# Recognition of a HicA Family Toxin by an Antibody Fv

A surface that mixes charged and nonpolar groups poses a double problem: a partner must cover the nonpolar parts while repaying every charge it strips of water. The site studied here, on a bacterial HicA family toxin of a type II toxin-antitoxin system, was of this kind, with a helix bearing arginine, lysine and alanine flanked by a strand and loops bearing aromatic rings. All structures and binding effects came from computation rather than experiment.

Target sequence: MKSYSSREVIKALQADGWYQVNVVGSHHQFKHPTKKGRVTVKHPDKDIPRKTLDSIERQSGLRFR

Starting Fv: VH: EVQLVESGGGVVQPGGSLRLSCAASGFTDEFYRMSWIRQAPGKGLEWVSGINIFNGNTYYRDSVKGRFTISRDNSRKTLYLQMNSLRAEDTAVYYCARMDYDIGSPGGFDYWGQGTTVTVSS VL: DIVMTQTPLSLPVTPGEPASISCRSNQDLSADPYNIFLEWYLQKPGQSPRLLIYKASNLYSGVPDRFSGSGAGTDFTLRISRVEAEDVGVYYCMQSLQQVRTFGQGTKVDIK

Predicted structure:
Amino acid sequence: MKSYSSREVIKALQADGWYQVNVVGSHHQFKHPTKKGRVTVKHPDKDIPRKTLDSIERQSGLRFR
Amino acid sequence: EVQLVESGGGVVQPGGSLRLSCAASGFTDEFYRMSWIRQAPGKGLEWVSGINIFNGNTYYRDSVKGRFTISRDNSRKTLYLQMNSLRAEDTAVYYCARMDYDIGSPGGFDYWGQGTTVTVSS
Amino acid sequence: DIVMTQTPLSLPVTPGEPASISCRSNQDLSADPYNIFLEWYLQKPGQSPRLLIYKASNLYSGVPDRFSGSGAGTDFTLRISRVEAEDVGVYYCMQSLQQVRTFGQGTKVDIK
Repeated sequence: MKSYSSREVIKALQADGWYQVNVVGSHHQFKHPTKKGRVTVKHPDKDIPRKTLDSIERQSGLRFR
Repeated sequence: EVQLVESGGGVVQPGGSLRLSCAASGFTDEFYRMSWIRQAPGKGLEWVSGINIFNGNTYYRDSVKGRFTISRDNSRKTLYLQMNSLRAEDTAVYYCARMDYDIGSPGGFDYWGQGTTVTVSS
Repeated sequence: DIVMTQTPLSLPVTPGEPASISCRSNQDLSADPYNIFLEWYLQKPGQSPRLLIYKASNLYSGVPDRFSGSGAGTDFTLRISRVEAEDVGVYYCMQSLQQVRTFGQGTKVDIK
């Protein structure tokens, strides 16, 4: 299992078309022009826990192996 | 330094095939998009196809869908455009370009190759 | 597809004078005030295109500050405050809202 930083996860989201709509504290929220829901990423974070990556995968439809 | 170099252009008859390559160097991660953008002689820019390098998702303009296939190699450092059933209107200079999505940086095509020429003629 | 329409298609300019190029889309490109999916490019003669402006109004690194972008929704403008000889070329707007990108027709800027 490869680890991912918050910077890498945010880049992957934005490359898929997600855009930042809000920042509350360290929590960055993203929406997509055609996909439902929001994705929340704590940033900065050097090494996102696997459970958190799993939640981001469910919210975004991306895979972080 | 980021560099993109296209190759594989040439002269081909209508109905023929060509495969374009774009060699990418100087990239430090895989979290970006690559696209092929073409320009017919004396005409404007036309986006052709794109790929998300991280997840492999592909996108095409309608006029090339089913005829062109964008792909990347296993190293994710070479981008391909397989062009089948070529038509005269596909004659153009083909650029590869990168769209980078770093936090605080643009969502536009910030690096372009020099282009490779495809001529479709009888 | 989102259709991008530029006016004028040809723009003769005199160095030192301002210049303005309009771009209009048939769909709203603004998700919010900070997320406007419109870019501007310049293709100088004999060169590959280069990015000038992203998200309608943000100047790309290394681009001179005489260039500016404005607009929201469906109407956008690129301005050059004082045209220089090196600014000749073809200017393109592009929408980045949809996965399939589309460019305007281009505006050719030439010295009179």

HC and LC mark the antibody's heavy and light chains, each numbered sequentially; residues without a chain label belong to the target. Each mutant was built on the best design so far, called the parent, and compared with it.

## 1. HC Tyr101His

Under HC Tyr101His, predicted binding was essentially unaffected. In CDR-H3, tyrosine had packed against Gln14 and Ala15 and hydrogen-bonded to Gln14 through its own backbone. Histidine kept the packing and bonded to the Gln14 backbone, so a smaller ring apparently sufficed. The parent was retained.

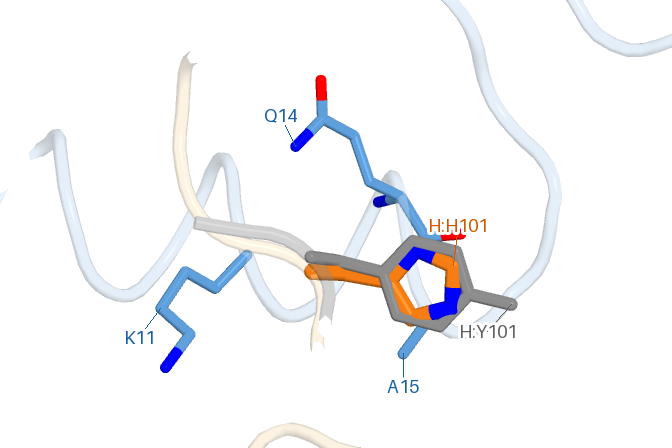
HC Tyr101His beside Lys11, Gln14 and Ala15, with the old side chain gray, the new one orange and target residues blue. Dashes in these pictures mark polar contacts in a single prediction; a bond that most other predictions lack is treated as absent in the text.

## 2. HC Glu30Phe + HC Ile103Leu + LC Asp32Asn

The binder with HC Glu30Phe + HC Ile103Leu + LC Asp32Asn was a weaker predicted hit than the parent. HC Leu103 held Ile10 but lost His43, and HC Phe30 gave up a faint contact with Lys2. LC position 32 still only grazed Tyr19, Gln20 and Val21. No single substitution could be blamed.

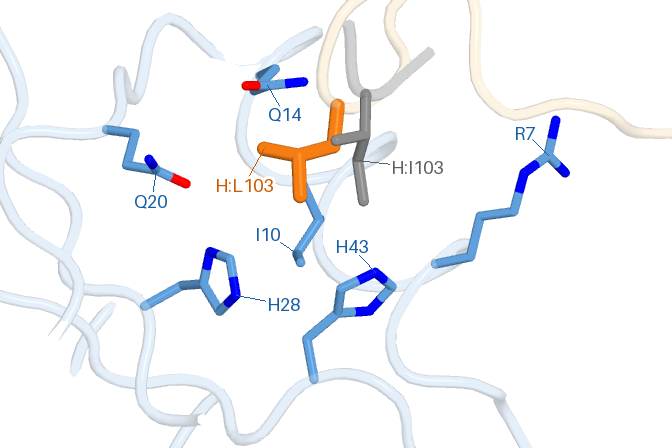
HC Ile103Leu among Arg7, Ile10 and His43.

## 3. HC Arg33Tyr

The HC Arg33Tyr mutant underperformed the parent in modelled binding. The CDR-H1 arginine had brushed Ala15, whereas tyrosine found no lasting contact, although LC Gln99 gained a hydrogen bond to the Ala15 backbone. A rigid ring may have fitted poorly here.

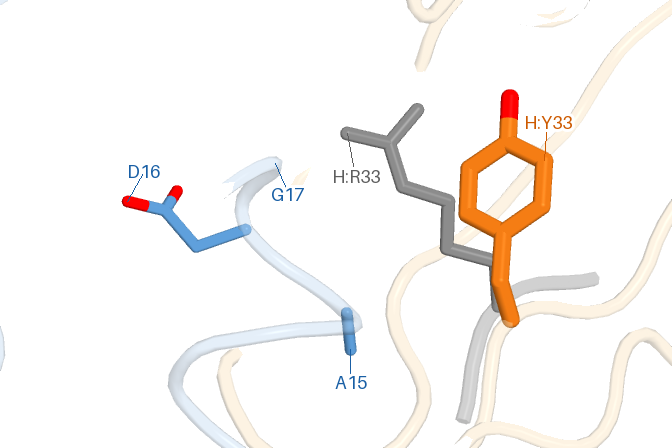
HC Arg33Tyr near Ala15, Asp16 and Gly17.

## 4. HC Tyr101Phe + HC Asp102Glu

Set against the parent, HC Tyr101Phe + HC Asp102Glu was computed to bind better, and both substitutions were carried forward. Phenylalanine preserved the tyrosine's contacts. HC Asp102 had formed a salt bridge with Arg7 and merely packed on Lys11, but glutamate, one methylene longer, paired with both. HC Ile103 also gained packing on Arg7. The longer reach was a likely explanation, though neither substitution was tested alone.

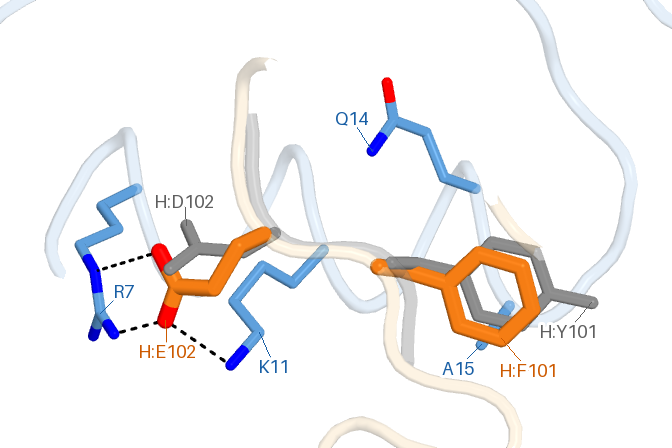
HC Tyr101Phe + HC Asp102Glu with Arg7, Lys11, Gln14 and Ala15.

## 5. HC Asn52Met + HC Phe54Ile

After HC Asn52Met + HC Phe54Ile, the modelled interface was plausibly far less stable. In CDR-H2, methionine traded a hydrogen bond to the Ala15 backbone for packing on Ala15 and Asp16. HC Phe54 had lain against Tyr4, Ala12 and Phe64, while isoleucine scarcely reached Tyr4. Either loss could have mattered.

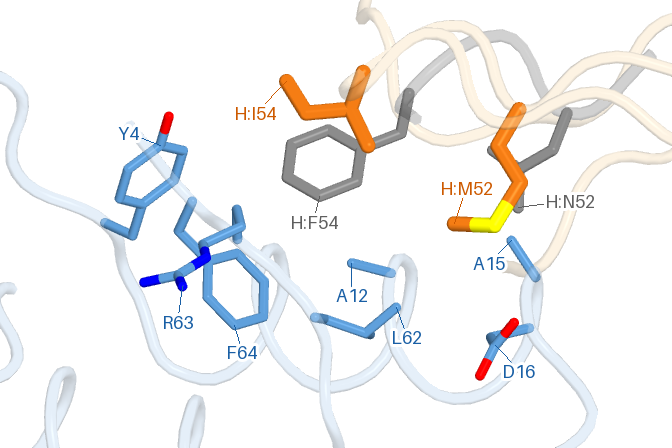
HC Asn52Met + HC Phe54Ile with Tyr4, Ala12, Ala15, Asp16 and Phe64.

## 6. HC Arg33Phe + HC Ile103Thr + LC Asn35Ile

Under HC Arg33Phe + HC Ile103Thr + LC Asn35Ile, predicted binding was much worse. The smaller, polar HC Thr103 lost the packing on Arg7, Ile10 and His43. LC Ile35 stayed on Tyr19 but lacked the amide that had bonded to the Gln20 backbone, and HC Phe33 only skimmed Ala15. Three contact points thus weakened together.

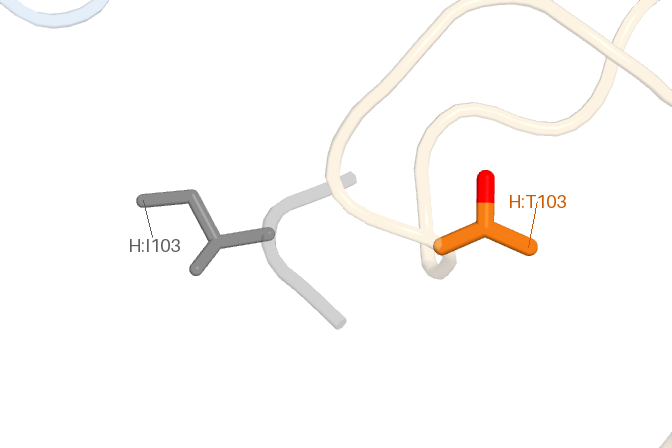
HC Ile103Thr, with the old binder laid onto the new pose and no target residue close enough to draw.

## 7. HC Asp29Phe

With HC Asp29Phe, the binder was predicted to be a far weaker hit. This CDR-H1 aspartate had formed salt bridges with Arg7 and Lys11, which phenylalanine cannot do. The mutant could not be placed reliably on the target, leaving its contacts unknown.

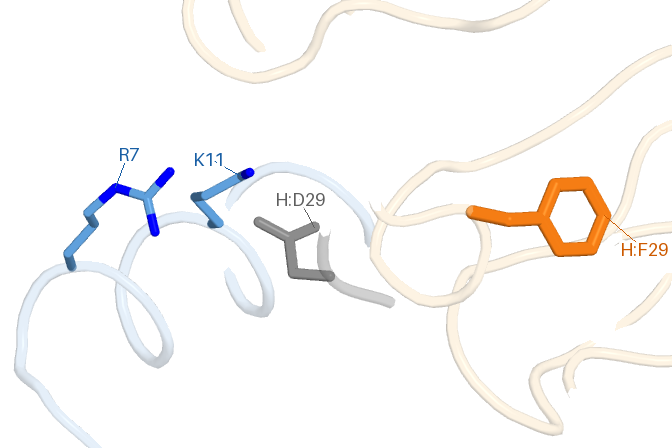
HC Asp29Phe near Arg7 and Lys11, with the mutant laid onto the parent's pose.

## 8. HC Asp29Leu

The HC Asp29Leu mutant fell short of the parent in computed binding. Leucine made no persistent contact, and HC Phe31 lost Ala12; new packing by HC Asn52 and HC Phe54 did not compensate. Since leucine is much closer to aspartate in size, the missing charge was the probable common cause in both mutants.

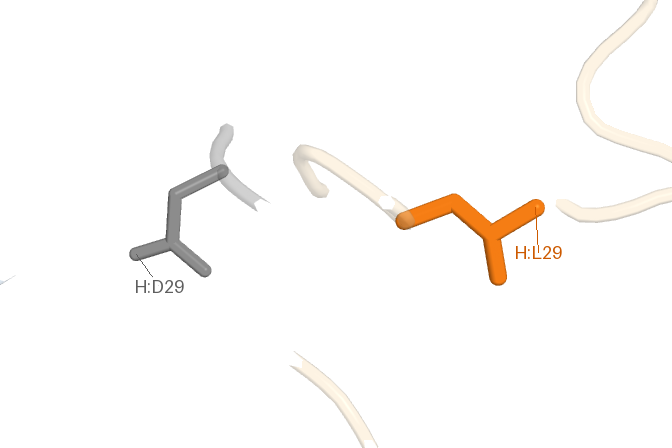
HC Asp29Leu, with the old binder superposed on the new pose and no target residue within drawing range.

## 9. HC Arg33Val

Relative to the parent, HC Arg33Val improved predicted binding and was kept. Valine packed on Ala15, as arginine had in this parent, so the contacts did not explain the gain. Tyrosine had also removed the charge, without benefit, which suggested that compactness mattered.

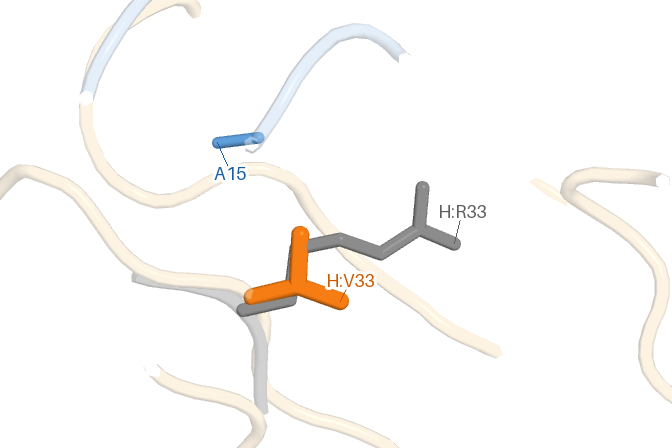
HC Arg33Val beside Ala15.

## 10. HC Phe101Gly

HC Phe101Gly left the computed interface plausibly less stable. The backbone hydrogen bond to Gln14 survived, but packing on Gln14 and Ala15 vanished, as did the HC Asp29 bridge to Arg7. The ring probably supplied useful cover, and glycine may also have loosened the loop.

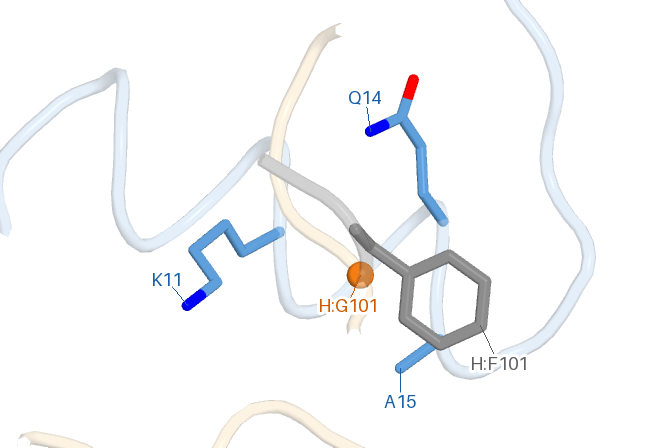
HC Phe101Gly facing Lys11, Gln14 and Ala15.

## 11. HC Ile103Val + HC Ser105Ile

Under HC Ile103Val + HC Ser105Ile, modelled binding was about the same, and the parent stood. HC Val103 kept Ile10 but not Arg7 or His43, while HC Phe101 gained Lys11. Neither residue at HC position 105 held the target. Shorter reach at HC position 103 seemed tolerable, at least in this pairing.

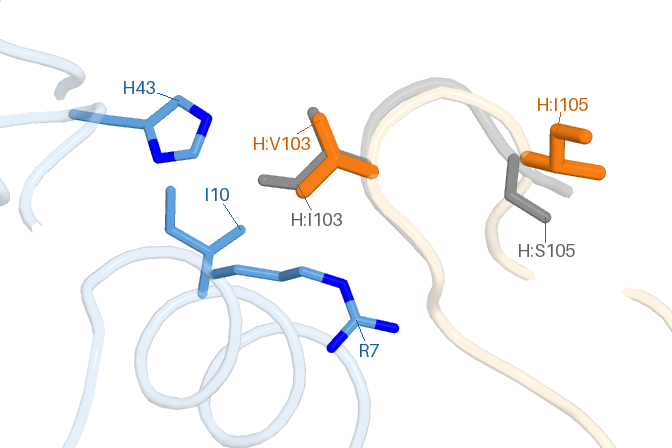
HC Ile103Val + HC Ser105Ile with Arg7, Ile10 and His43.

## 12. HC Asp29Gly + HC Asn52Ser + LC Leu97Phe

The binder carrying HC Asp29Gly + HC Asn52Ser + LC Leu97Phe was a much weaker hit by prediction. HC Ser52 remained marginal and LC Phe97 still packed on Pro33, but glycine abolished the bridges to Arg7 and Lys11. HC Asp100 also lost Lys11, HC Phe31 lost Tyr4, and HC Phe101 lost its bond to Gln14. This agreed with an anchoring role for HC Asp29 without isolating it.

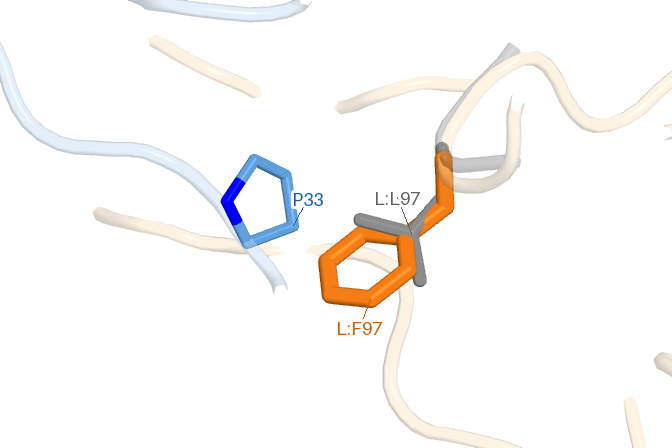
LC Leu97Phe against Pro33.

## 13. HC Asn55Thr + HC Asn57Lys + HC Ser105Ile

The HC Asn55Thr + HC Asn57Lys + HC Ser105Ile mutant outperformed the parent in predicted binding and replaced it. Both CDR-H2 asparagines had grazed Asp16, and both contacts disappeared. HC Thr55 kept a slight touch on Leu62, while HC Lys57 and HC Ile105 made no stable contact. The contacts therefore left the gain unexplained.

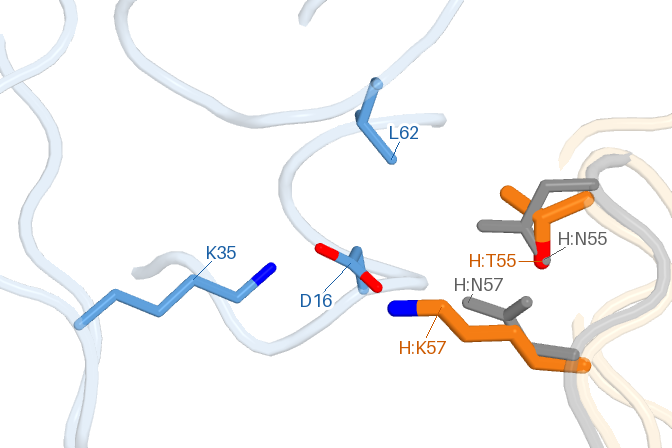
HC Asn55Thr + HC Asn57Lys near Asp16, Lys35 and Leu62.

## 14. HC Phe31Tyr + HC Thr55Trp + LC Leu97Tyr

Compared with the parent, HC Phe31Tyr + HC Thr55Trp + LC Leu97Tyr was computed to bind far worse. HC Tyr31 gained a hydrogen bond to Glu8 but lost Tyr4. HC Trp55 spread over Ala12, Leu62, Arg63 and Phe64, and LC Tyr97 stayed on Pro33. Added contact brought no net benefit, perhaps because the larger side chains crowded the site.

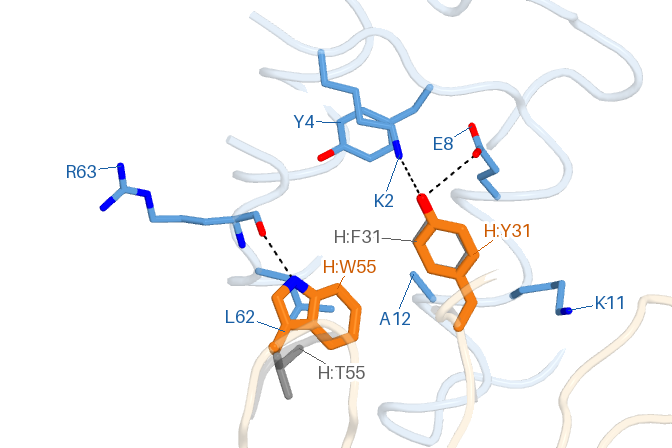
HC Phe31Tyr + HC Thr55Trp among Tyr4, Glu8, Lys11, Ala12, Leu62 and Arg63.

## 15. LC Leu97Ile

After LC Leu97Ile, the modelled interface was plausibly as stable as before. Packing of this CDR-L3 residue on Pro33 dwindled to a light touch, suggesting that the contact contributed little. The leucine was retained.

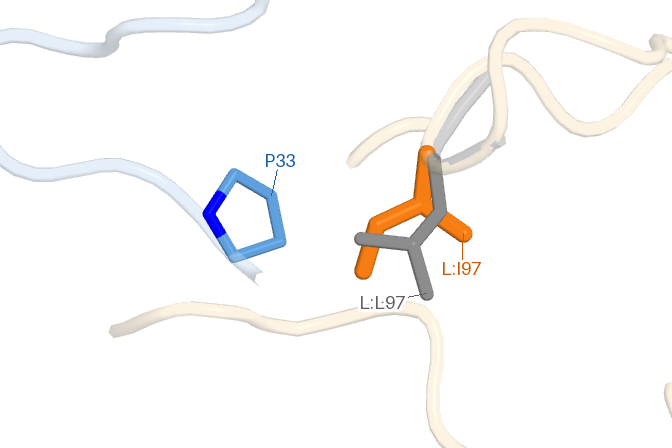
LC Leu97Ile beside Pro33.

## 16. HC Phe54Ile + LC Asp32Leu

Under HC Phe54Ile + LC Asp32Leu, predicted binding was far worse. Isoleucine left Tyr4 and Phe64 for Glu8 and Lys11, keeping Ala12, and LC Leu32 lost faint contacts with Tyr19 and Val21. The pose shifted, separating HC Asp29 from Lys11 and HC Phe31 from Tyr4 and Ala12. The lost ring may have helped position the antibody.

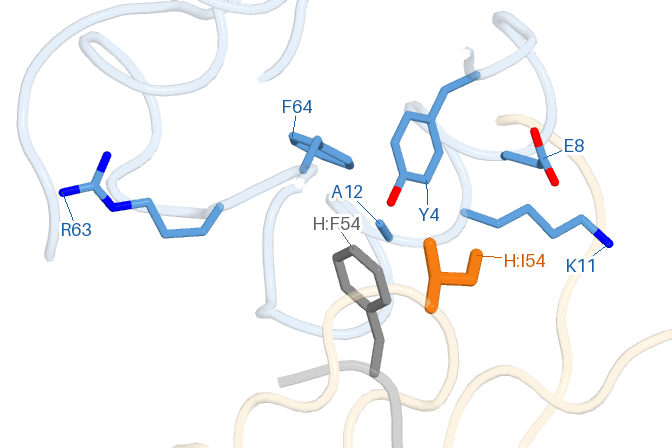
HC Phe54Ile with Tyr4, Glu8, Lys11, Ala12 and Phe64.

## 17. HC Phe31His + HC Asp100Val + LC Ala31Val

With HC Phe31His + HC Asp100Val + LC Ala31Val, the binder was a far weaker computed hit. Histidine lost Tyr4, HC Val100 forfeited the salt bridge to Lys11, and LC Val31 stayed on Tyr19. Backbone bonding to Gln14 passed from HC Phe101 to HC Glu102 and HC Gly104. The lost packing and charge pair were both plausible causes.

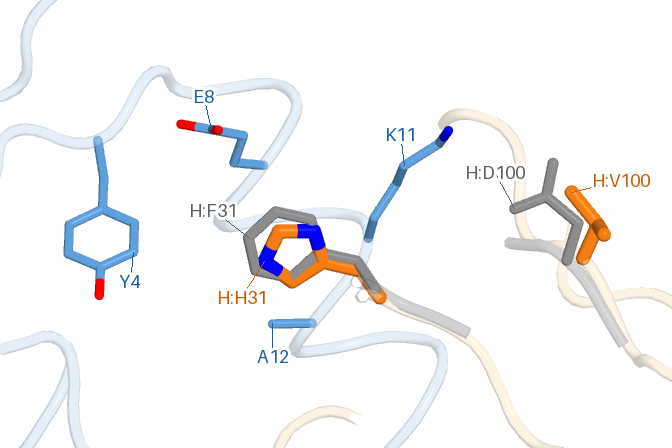
HC Phe31His + HC Asp100Val with Tyr4, Glu8, Lys11 and Ala12.

## 18. HC Phe54Leu + HC Phe101Trp

The HC Phe54Leu + HC Phe101Trp mutant greatly underperformed the parent in modelled binding. Leucine held Tyr4 and Phe64 but not Ala12, and tryptophan lost Lys11 and the backbone bond to Gln14. HC Phe31 also left Tyr4 and Ala12, and HC Glu102 left Arg7. New hydrogen bonds from HC Asn52 and HC Tyr59 did not offset these losses.

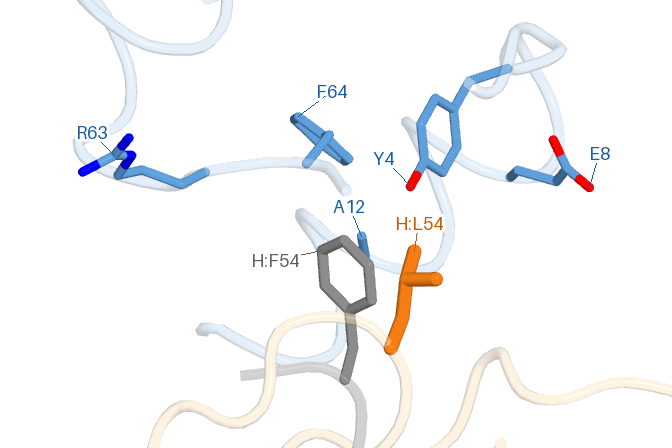
HC Phe54Leu among Tyr4, Ala12 and Phe64.

## What the site required

The best design was mutant 13, predicted to bind far better than the starting Fv through a confidently modelled interface. It carried HC Arg33Val + HC Asn55Thr + HC Asn57Lys + HC Tyr101Phe + HC Asp102Glu + HC Ser105Ile.

Final Fv: VH: EVQLVESGGGVVQPGGSLRLSCAASGFTDEFYVMSWIRQAPGKGLEWVSGINIFTGKTYYRDSVKGRFTISRDNSRKTLYLQMNSLRAEDTAVYYCARMDFEIGIPGGFDYWGQGTTVTVSS VL: DIVMTQTPLSLPVTPGEPASISCRSNQDLSADPYNIFLEWYLQKPGQSPRLLIYKASNLYSGVPDRFSGSGAGTDFTLRISRVEAEDVGVYYCMQSLQQVRTFGQGTKVDIK

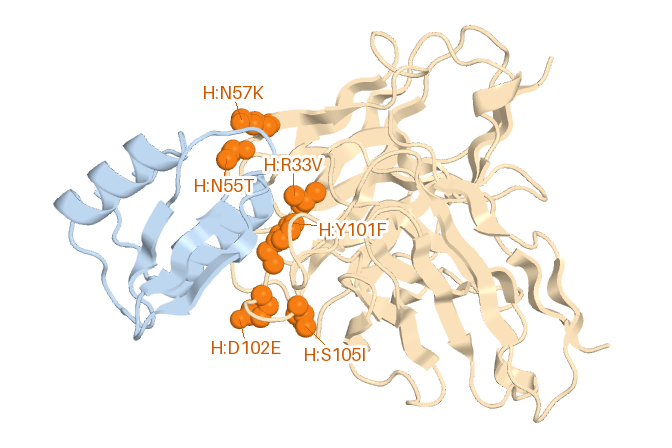
The final complex, with the target pale blue, the binder pale orange and side chains differing from the start as orange spheres.

The predictions favored carboxylates around the basic face of the helix: HC Asp29, HC Asp100 and HC Glu102 converged on Lys11, with the glutamate also reaching Arg7. They favored phenylalanine at HC positions 31 and 54, over Tyr4, Ala12 and Phe64, although replacements there always came with other substitutions. A single ring suited HC position 101, a compact valine HC position 33, and isoleucine or valine HC position 103, against Ile10. LC Ala31, LC Asn35 and LC Phe37 covered Tyr19, with the asparagine also bonding to the Gln20 backbone.

The predictions disfavored removing the charge at HC position 29, placing a ring at HC position 33, stripping the ring from HC position 101, and combinations that broke the aromatic packing on Tyr4.